The target is Polyketide cyclase / dehydrase and lipid transport, from Actinomycetes.

Target sequence, possibly one domain of the protein: MGEFEVVRHTVISAQPEQVHALIADLRRWREWSPWEDLDPALRREYSGPESGPGARYSWQGNRKAGAGTMEIVTDTGREVGVRLEFRKPMRATNDVTFTLAPVGTTSTEVAWRMRGERTGLGAVFAAVIPMDRLIGKDFEKGLARLRVAAESGA

Starting minibinder: GLTPDQVQEVTDVILFLKDVVPDYQQKVRAIKARGGRSRDDKAEIAFDEAIIRKIKAVIRALTAFLIYELNQ

Folding the sequences together gives this model.
Amino acid sequence: MGEFEVVRHTVISAQPEQVHALIADLRRWREWSPWEDLDPALRREYSGPESGPGARYSWQGNRKAGAGTMEIVTDTGREVGVRLEFRKPMRATNDVTFTLAPVGTTSTEVAWRMRGERTGLGAVFAAVIPMDRLIGKDFEKGLARLRVAAESGA
Amino acid sequence: GLTPDQVQEVTDVILFLKDVVPDYQQKVRAIKARGGRSRDDKAEIAFDEAIIRKIKAVIRALTAFLIYELNQ
Repeated sequence: MGEFEVVRHTVISAQPEQVHALIADLRRWREWSPWEDLDPALRREYSGPESGPGARYSWQGNRKAGAGTMEIVTDTGREVGVRLEFRKPMRATNDVTFTLAPVGTTSTEVAWRMRGERTGLGAVFAAVIPMDRLIGKDFEKGLARLRVAAESGA
Repeated sequence: GLTPDQVQEVTDVILFLKDVVPDYQQKVRAIKARGGRSRDDKAEIAFDEAIIRKIKAVIRALTAFLIYELNQ
């Protein structure tokens, strides 16, 4: 019952392949992720393939950064699916999807979607806190940084 | 009753929320320090202040819930 969804999108003046490379390689998220500034002492571990399905990332940081994992579970070149699991501050599993749609011959529309379910105390938290606005603001920041990174490499 | 892991999880959420409140208070102060008079500035202040109020309400509710459960 406690299902939620957050979506934000932007248009980037770069080819879908250039944008895809920044998303499908979890090491490259450091170039654009809105959450990179939360803990300067963040512990990061990467495993699996360099990019695409099976690529994994785990982190452990301070109270604000929390702890968790990401794994790329699907990658069509135009859609990247990521399983995002938090262990701290509370356990949560989220399905993240990026879709990349060509716009004309020079640009790409990127949509960043997160879906999740919350139960117990997590459901109460999600019902009171405007998760779409909070997470959405982070997504807007991340998409703006993604645009800068992709357009700089164009 | 709550298990020790559940007590810790609720405690971690309370402490996380307590750490977030000053961040939002600082955002409001920063907008006001640079003037803060535009329509967009006033809207952002109102939003951040509402977030502060909601976070504080959740902290109170979770704290009360935790105290109640520990006394069972």

All structures and outcomes here are computed predictions, and real binding may differ.

## Round 1: A50R

Q: The binder's A50, on helix 2, has no steady contact with the target. What does A50R do?

A: Predicted binding is unchanged, and the starting design remains the current lead. The longer, charged arginine finds no lasting partner either.

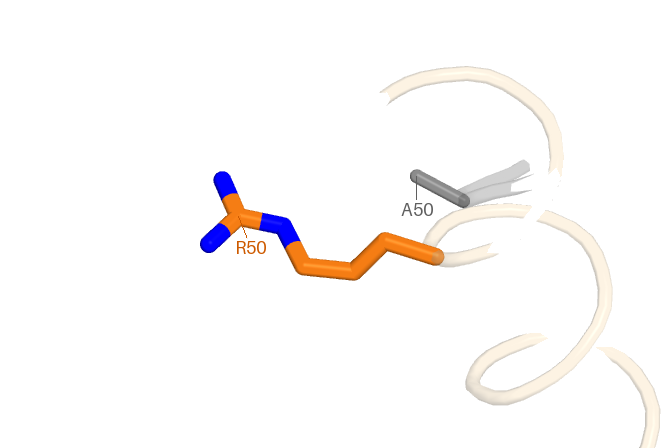
A50R, with the old side chain gray and the new one orange; target residues, blue in close-ups, are too distant to appear. These views use one predicted model apiece and draw its polar contacts as dashes; the text follows the consensus of the predictions, so the two can differ.

## Round 2: V58A

Q: On helix 2, V58 rests against the target's V128 and I129. What happens when V58A trims it?

A: The modelled interaction gets much stronger, making this the current lead. Alanine keeps both contacts, while the binder's Q6 now reaches target L121, and its E9 and V10 reach target F125. The binder's L17 and I51 lose some contacts. The smaller side chain probably lets the binder settle into a better overall fit.

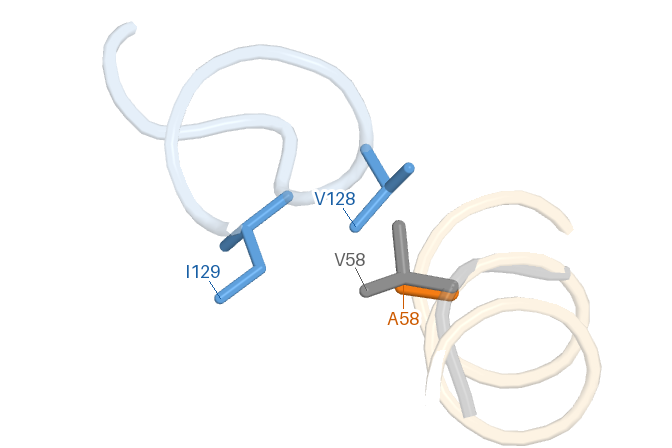
V58A beside target V128 and I129, with the old binder laid onto the new pose.

## Round 3: I55Y and L62Y

Q: Helix 2 touches target L134 through I55, and target F125 and V128 through L62. How do I55Y and L62Y fare together?

A: They score far below the current lead. Y55 adds target I129 and Y62 hydrogen-bonds to the target's F125 backbone, but helix 1 loses contacts with target L121, F125 and I129. One or both rings may prop the binder away.

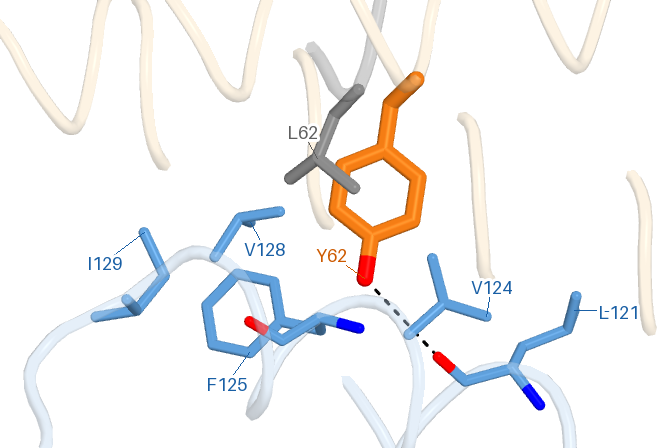
L62Y among target L121, V124, F125, V128 and I129.

## Round 4: D19L

Q: D19, on helix 1, forms a salt bridge with target R63 and touches target K64. Does D19L matter?

A: Predicted binding holds level, so the current lead stays. Leucine lies against both residues, and the binder's D12 picks up a salt bridge to target R63, which may compensate.

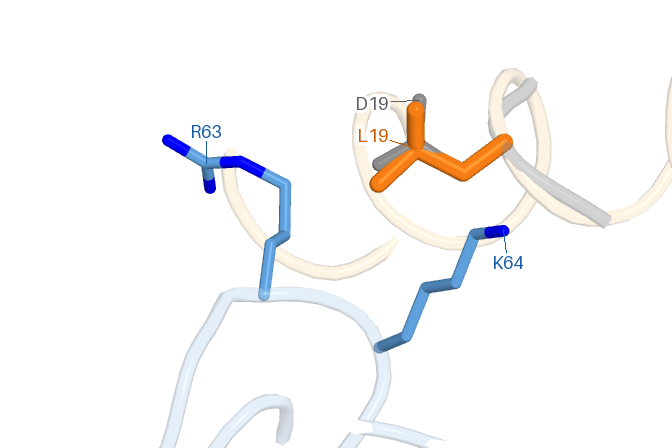
D19L next to target R63 and K64.

## Round 5: F47S and K54E

Q: On helix 2, F47 touches target K137, while K54 lies against target P130 and the positively charged R133. What follows from F47S with K54E?

A: Predicted binding is improved, and both mutations join the current lead. E54 forms a salt bridge with target R133. S47 only grazes the target, and the binder's I51 gains contact with target K137. Turning repulsion into attraction is a plausible reason, though neither mutation is tested alone.

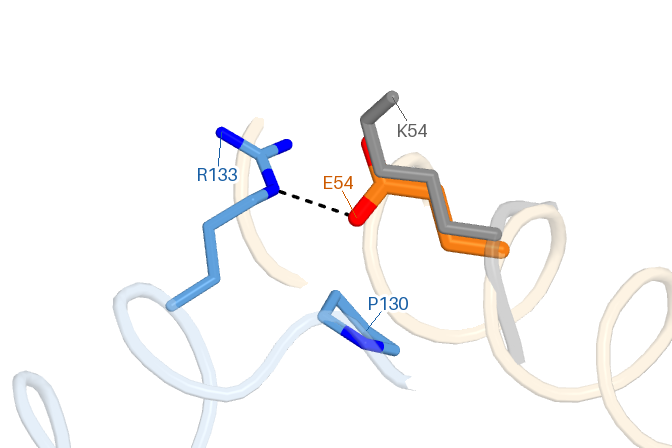
K54E with target P130 and R133.

## Round 6: A58V

Q: The binder's A58 sits against target V128 and I129. What does restoring valine with A58V do in this setting?

A: The modelled interaction gets weaker, so alanine stays. Valine touches the same pair, but the binder's L17 loses target I129, and its A61 and L62 lose target V128. As round 2 suggests, valine seems to act as a spacer here.

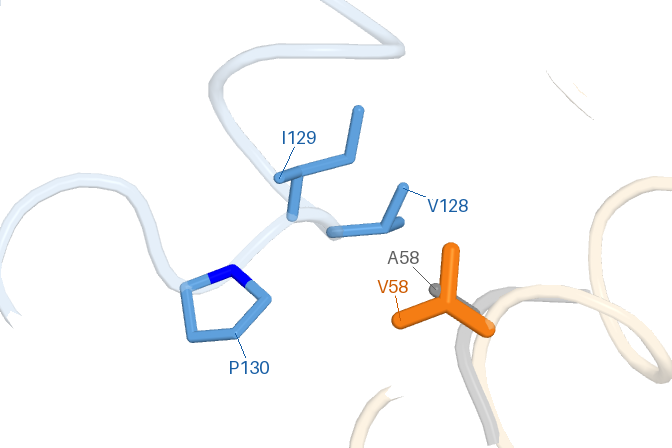
A58V near target V128, I129 and P130.

## Round 7: A61Y and L62Y

Q: A61 and L62 of helix 2 both touch target V128, and L62 also meets target F125. What comes of A61Y plus L62Y?

A: Predicted binding is greatly reduced, and the pair is dropped. The tyrosines keep those contacts, and Y62 adds target I129 and a hydrogen bond to the target's F125 backbone. Yet helix 1 loses the same contacts as in round 3. Crowding by the shared L62Y is a reasonable suspect, although it is never isolated.

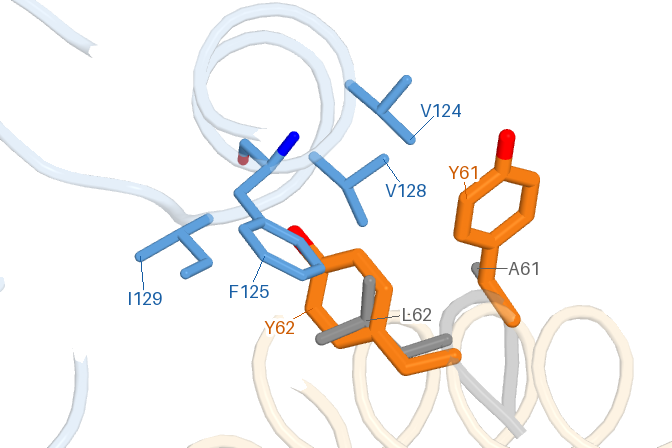
A61Y and L62Y facing target V124, F125, V128 and I129.

## Round 8: L15Q and D19E

Q: On helix 1, L15 touches target R63, while D19 pairs with that arginine and contacts target K64. Do L15Q and D19E change things?

A: The variant scores about level with the current lead and is set aside. Both new residues keep the old contacts, salt bridge included, which probably explains the tie.

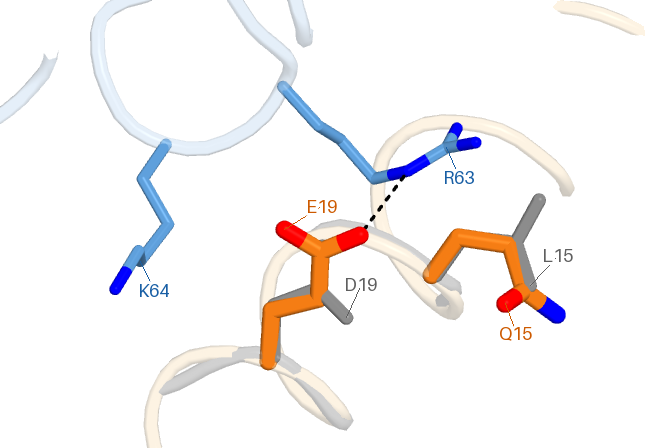
L15Q and D19E alongside target R63 and K64.

## Round 9: I55Q

Q: I55, on helix 2, leans on target L134. How does the polar substitution I55Q fare?

A: It scores below the current lead and is not kept. Glutamine hardly reaches target L134, and the binder's Y24 loses that contact too. An amide is probably a poor partner for this greasy spot.

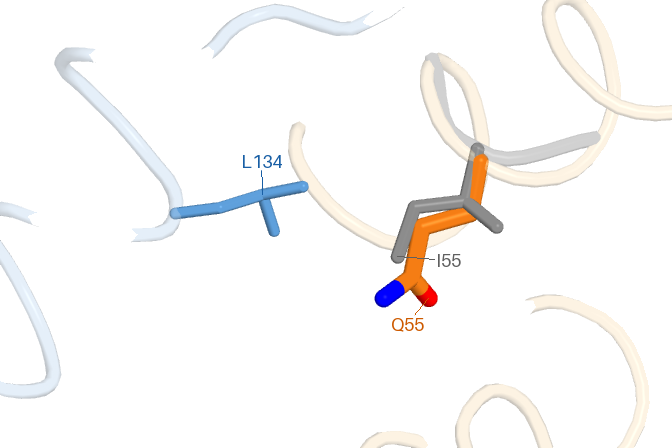
I55Q beside target L134.

## Round 10: V13L and E54T

Q: V13 of helix 1 touches target P89, M90 and F125, and E54 of helix 2 meets target P130 and pairs with R133. What do V13L and E54T do?

A: The modelled interaction gets much weaker, so neither is kept. L13 trades target P89 for I129, and T54 offers target R133 a hydrogen bond in place of the salt bridge. The binder's L17 and A58 both lose target I129. Crowding, the lost charge pair or both could be responsible.

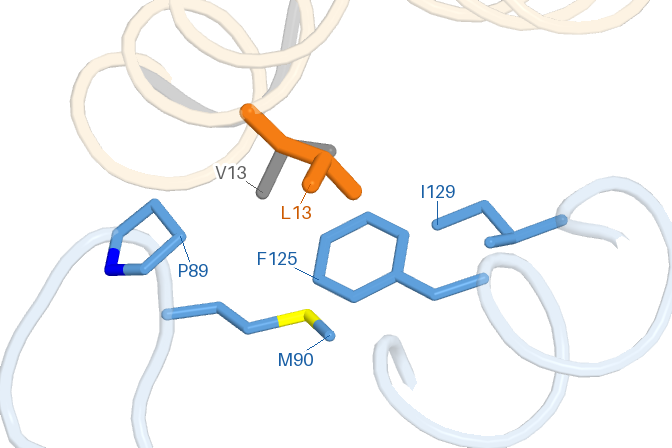
V13L amid target P89, M90, F125 and I129.

## Round 11: E54W

Q: The binder's E54 contacts target P130 and forms a salt bridge with target R133. What about E54W alone?

A: Predicted binding is reduced, and glutamate stays. Tryptophan touches both residues but cannot form the salt bridge, suggesting that the negative charge matters here.

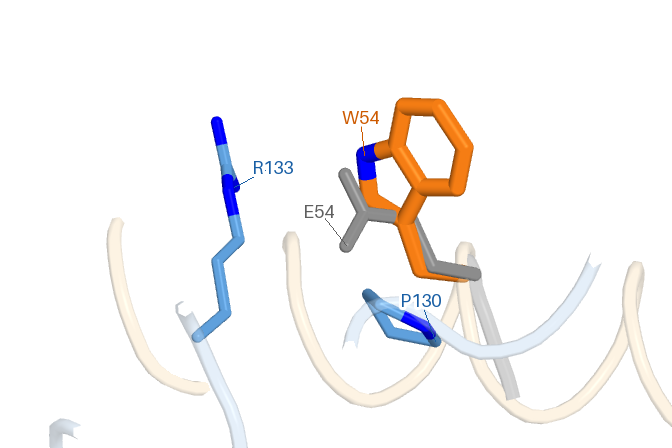
E54W against target P130 and R133.

## Round 12: K56I

Q: K56, on helix 2, has no regular partner on the target. Does K56I have an effect?

A: Predicted binding is unchanged, as is the current lead. Isoleucine makes no steady contact either, so the position probably matters little to the interface.

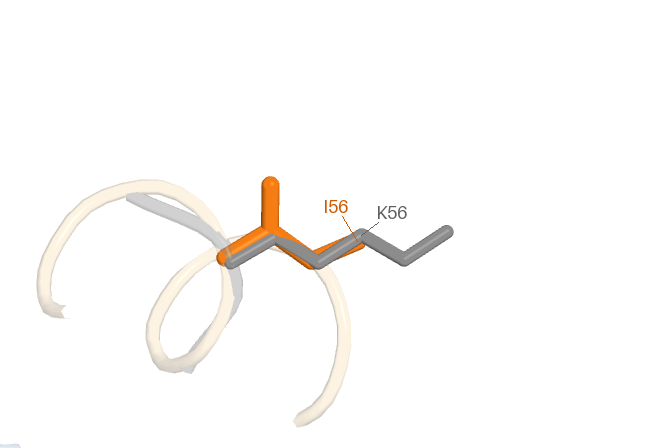
K56I, with no target residue near enough to draw.

## Round 13: L2M

Q: L2, in a loop at the binder's N-terminus, just brushes target L121. What does L2M bring?

A: The modelled interaction stays about the same, and leucine remains. Methionine has no lasting contact, and the original was probably too faint to be missed.

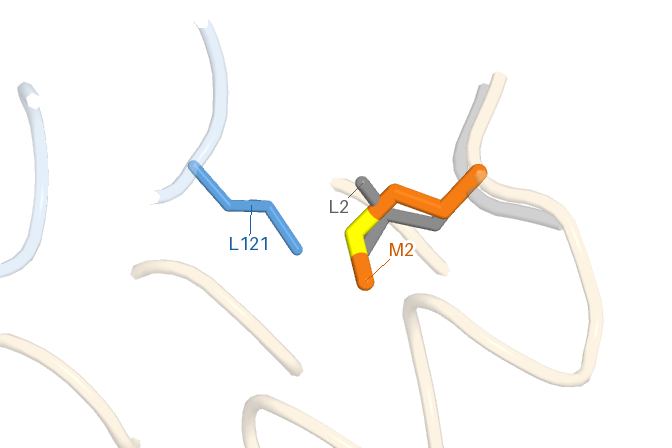
L2M and target L121.

## Round 14: V10F

Q: V10, on helix 1, nestles against target L121 and F125. How does the aromatic V10F compare?

A: It scores below the current lead and is discarded. Phenylalanine keeps both partners, but the binder's E9 and F65 lose target L121. The ring may displace its neighbours from this patch.

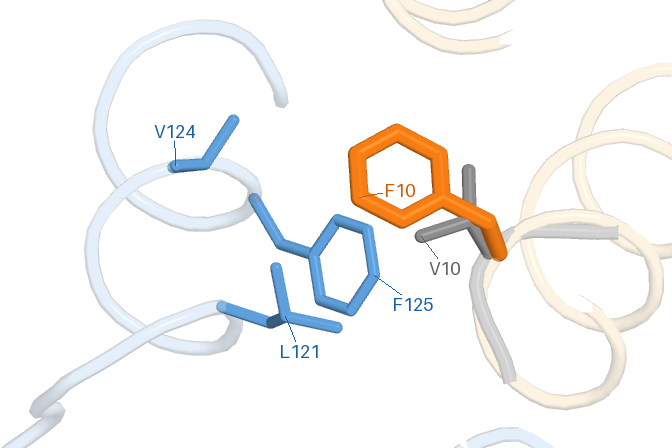
V10F by target L121, V124 and F125.

## Round 15: I51L

Q: I51, on helix 2, touches target R133 and K137. What happens when I51L moves the side chain's branch point?

A: The variant scores above the current lead and replaces it. Leucine keeps both contacts and adds target P130 and L134, while the binder's S47 gains a hydrogen bond to target R133. The binder's Y24 and I55 give up target L134, so leucine's shape may simply cover this patch better.

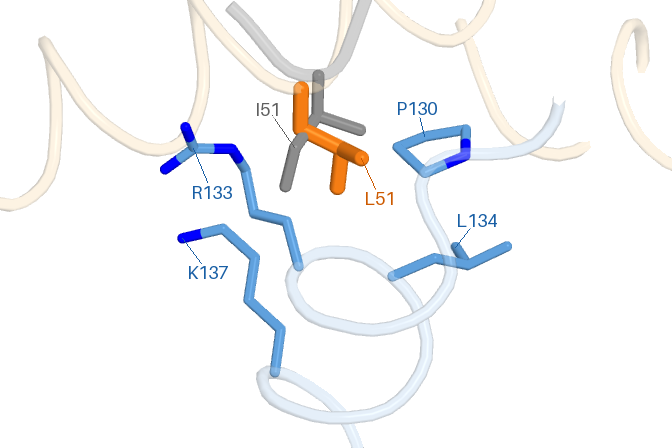
I51L among target P130, R133, L134 and K137.

## Round 16: V13L and L15F

Q: On helix 1, V13 contacts target P89, M90 and F125, and L15 contacts target R63. How does V13L with L15F perform?

A: Predicted binding is reduced, and both are left behind. L13 adds target I129 and F15 stays on target R63, but the binder's E9 loses target L121 and its S47 loses the hydrogen bond to target R133. Alongside round 10, this hints that leucine is too large at position 13, though V13L is never tried alone.

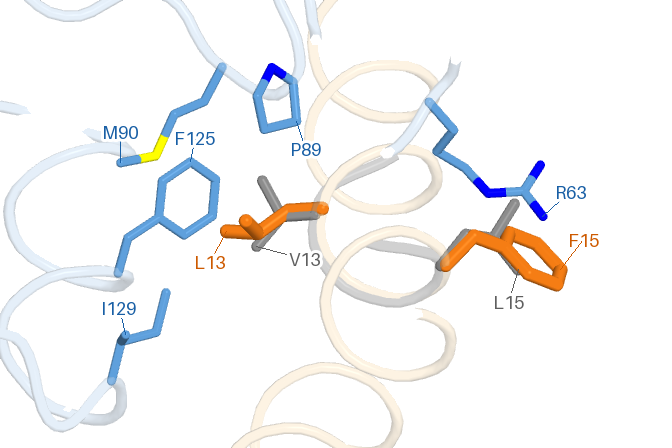
V13L and L15F with target R63, P89, M90, F125 and I129.

## Round 17: D23E

Q: D23, on helix 1, forms a salt bridge with target K64. Does lengthening it with D23E matter?

A: Predicted binding is essentially unchanged, so aspartate stays. Glutamate keeps the bridge, probably because the flexible lysine accommodates either length.

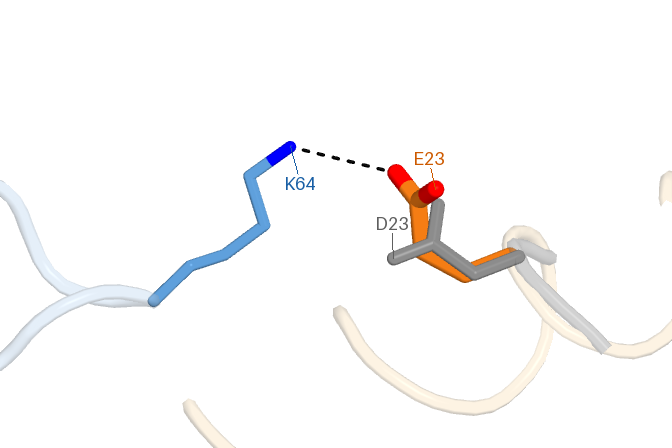
D23E opposite target K64.

## Round 18: E9Y

Q: E9, on helix 1, touches target M90, L121 and F125 and hydrogen-bonds to the target's R91 backbone. What does E9Y do?

A: It scores on a par with the current lead, which stands. Tyrosine reproduces all those interactions, although the binder's D12 and V13 lose target P89. Reach and hydrogen bonding seem to matter more here than charge.

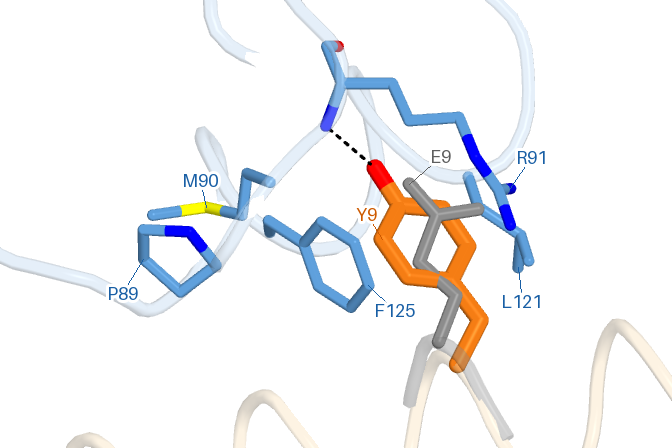
E9Y surrounded by target P89, M90, R91, L121 and F125.

## Round 19: R39S and A50R

Q: On helix 2, R39 has no steady target contact, and A50 now skims target R133. What results from R39S with A50R?

A: The modelled interaction is about as strong as before, and neither is adopted. S39 finds no partner. R50 lies against the like-charged target R133, which loses its hydrogen bond to the binder's S47. The added contact may offset those costs.

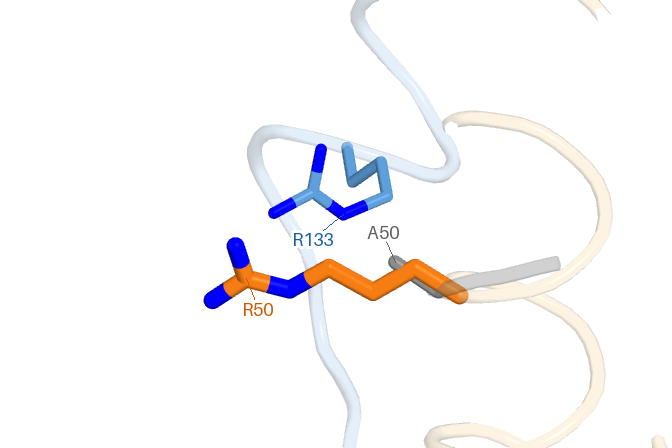
A50R near target R133.

## What this target wants

The best design overall comes from round 15 and carries F47S, I51L, K54E and V58A. It scores far above the start, with a confidently predicted interface.

Final sequence: GLTPDQVQEVTDVILFLKDVVPDYQQKVRAIKARGGRSRDDKAEIASDEALIREIKAAIRALTAFLIYELNQ

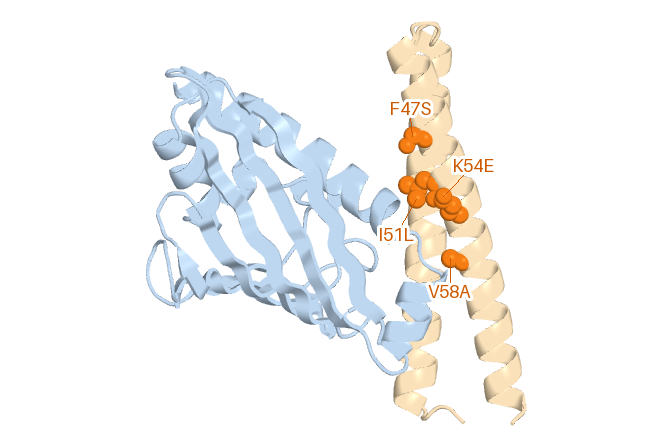
The final complex, with the target pale blue, the binder pale orange and side chains that differ from the start as orange spheres.

The predictions favor a close fit against the target's hydrophobic L121, V124, F125, V128 and I129. Binder V10, V13, L17, A58, A61, L62 and F65 cover this surface, and size matters: alanine is preferred to valine at position 58, and valine to phenylalanine at 10. Around target P130, R133, L134 and K137, they favor leucine at binder position 51, a negative charge at 54 and a nonpolar residue at 55, with the binder's S47 and D48 supplying polar contacts.

Other positions look more forgiving. The binder's D19 and D23 pair with target R63 and K64, but position 19 accepts leucine and 23 accepts glutamate. At binder position 9, either glutamate or tyrosine reaches the target's R91 backbone.

The predictions argue against giving up the salt bridge at 54, and against extra bulk on the hydrophobic face, including the combinations containing V13L or L62Y. A larger side chain can gain contacts of its own while costing others across the interface.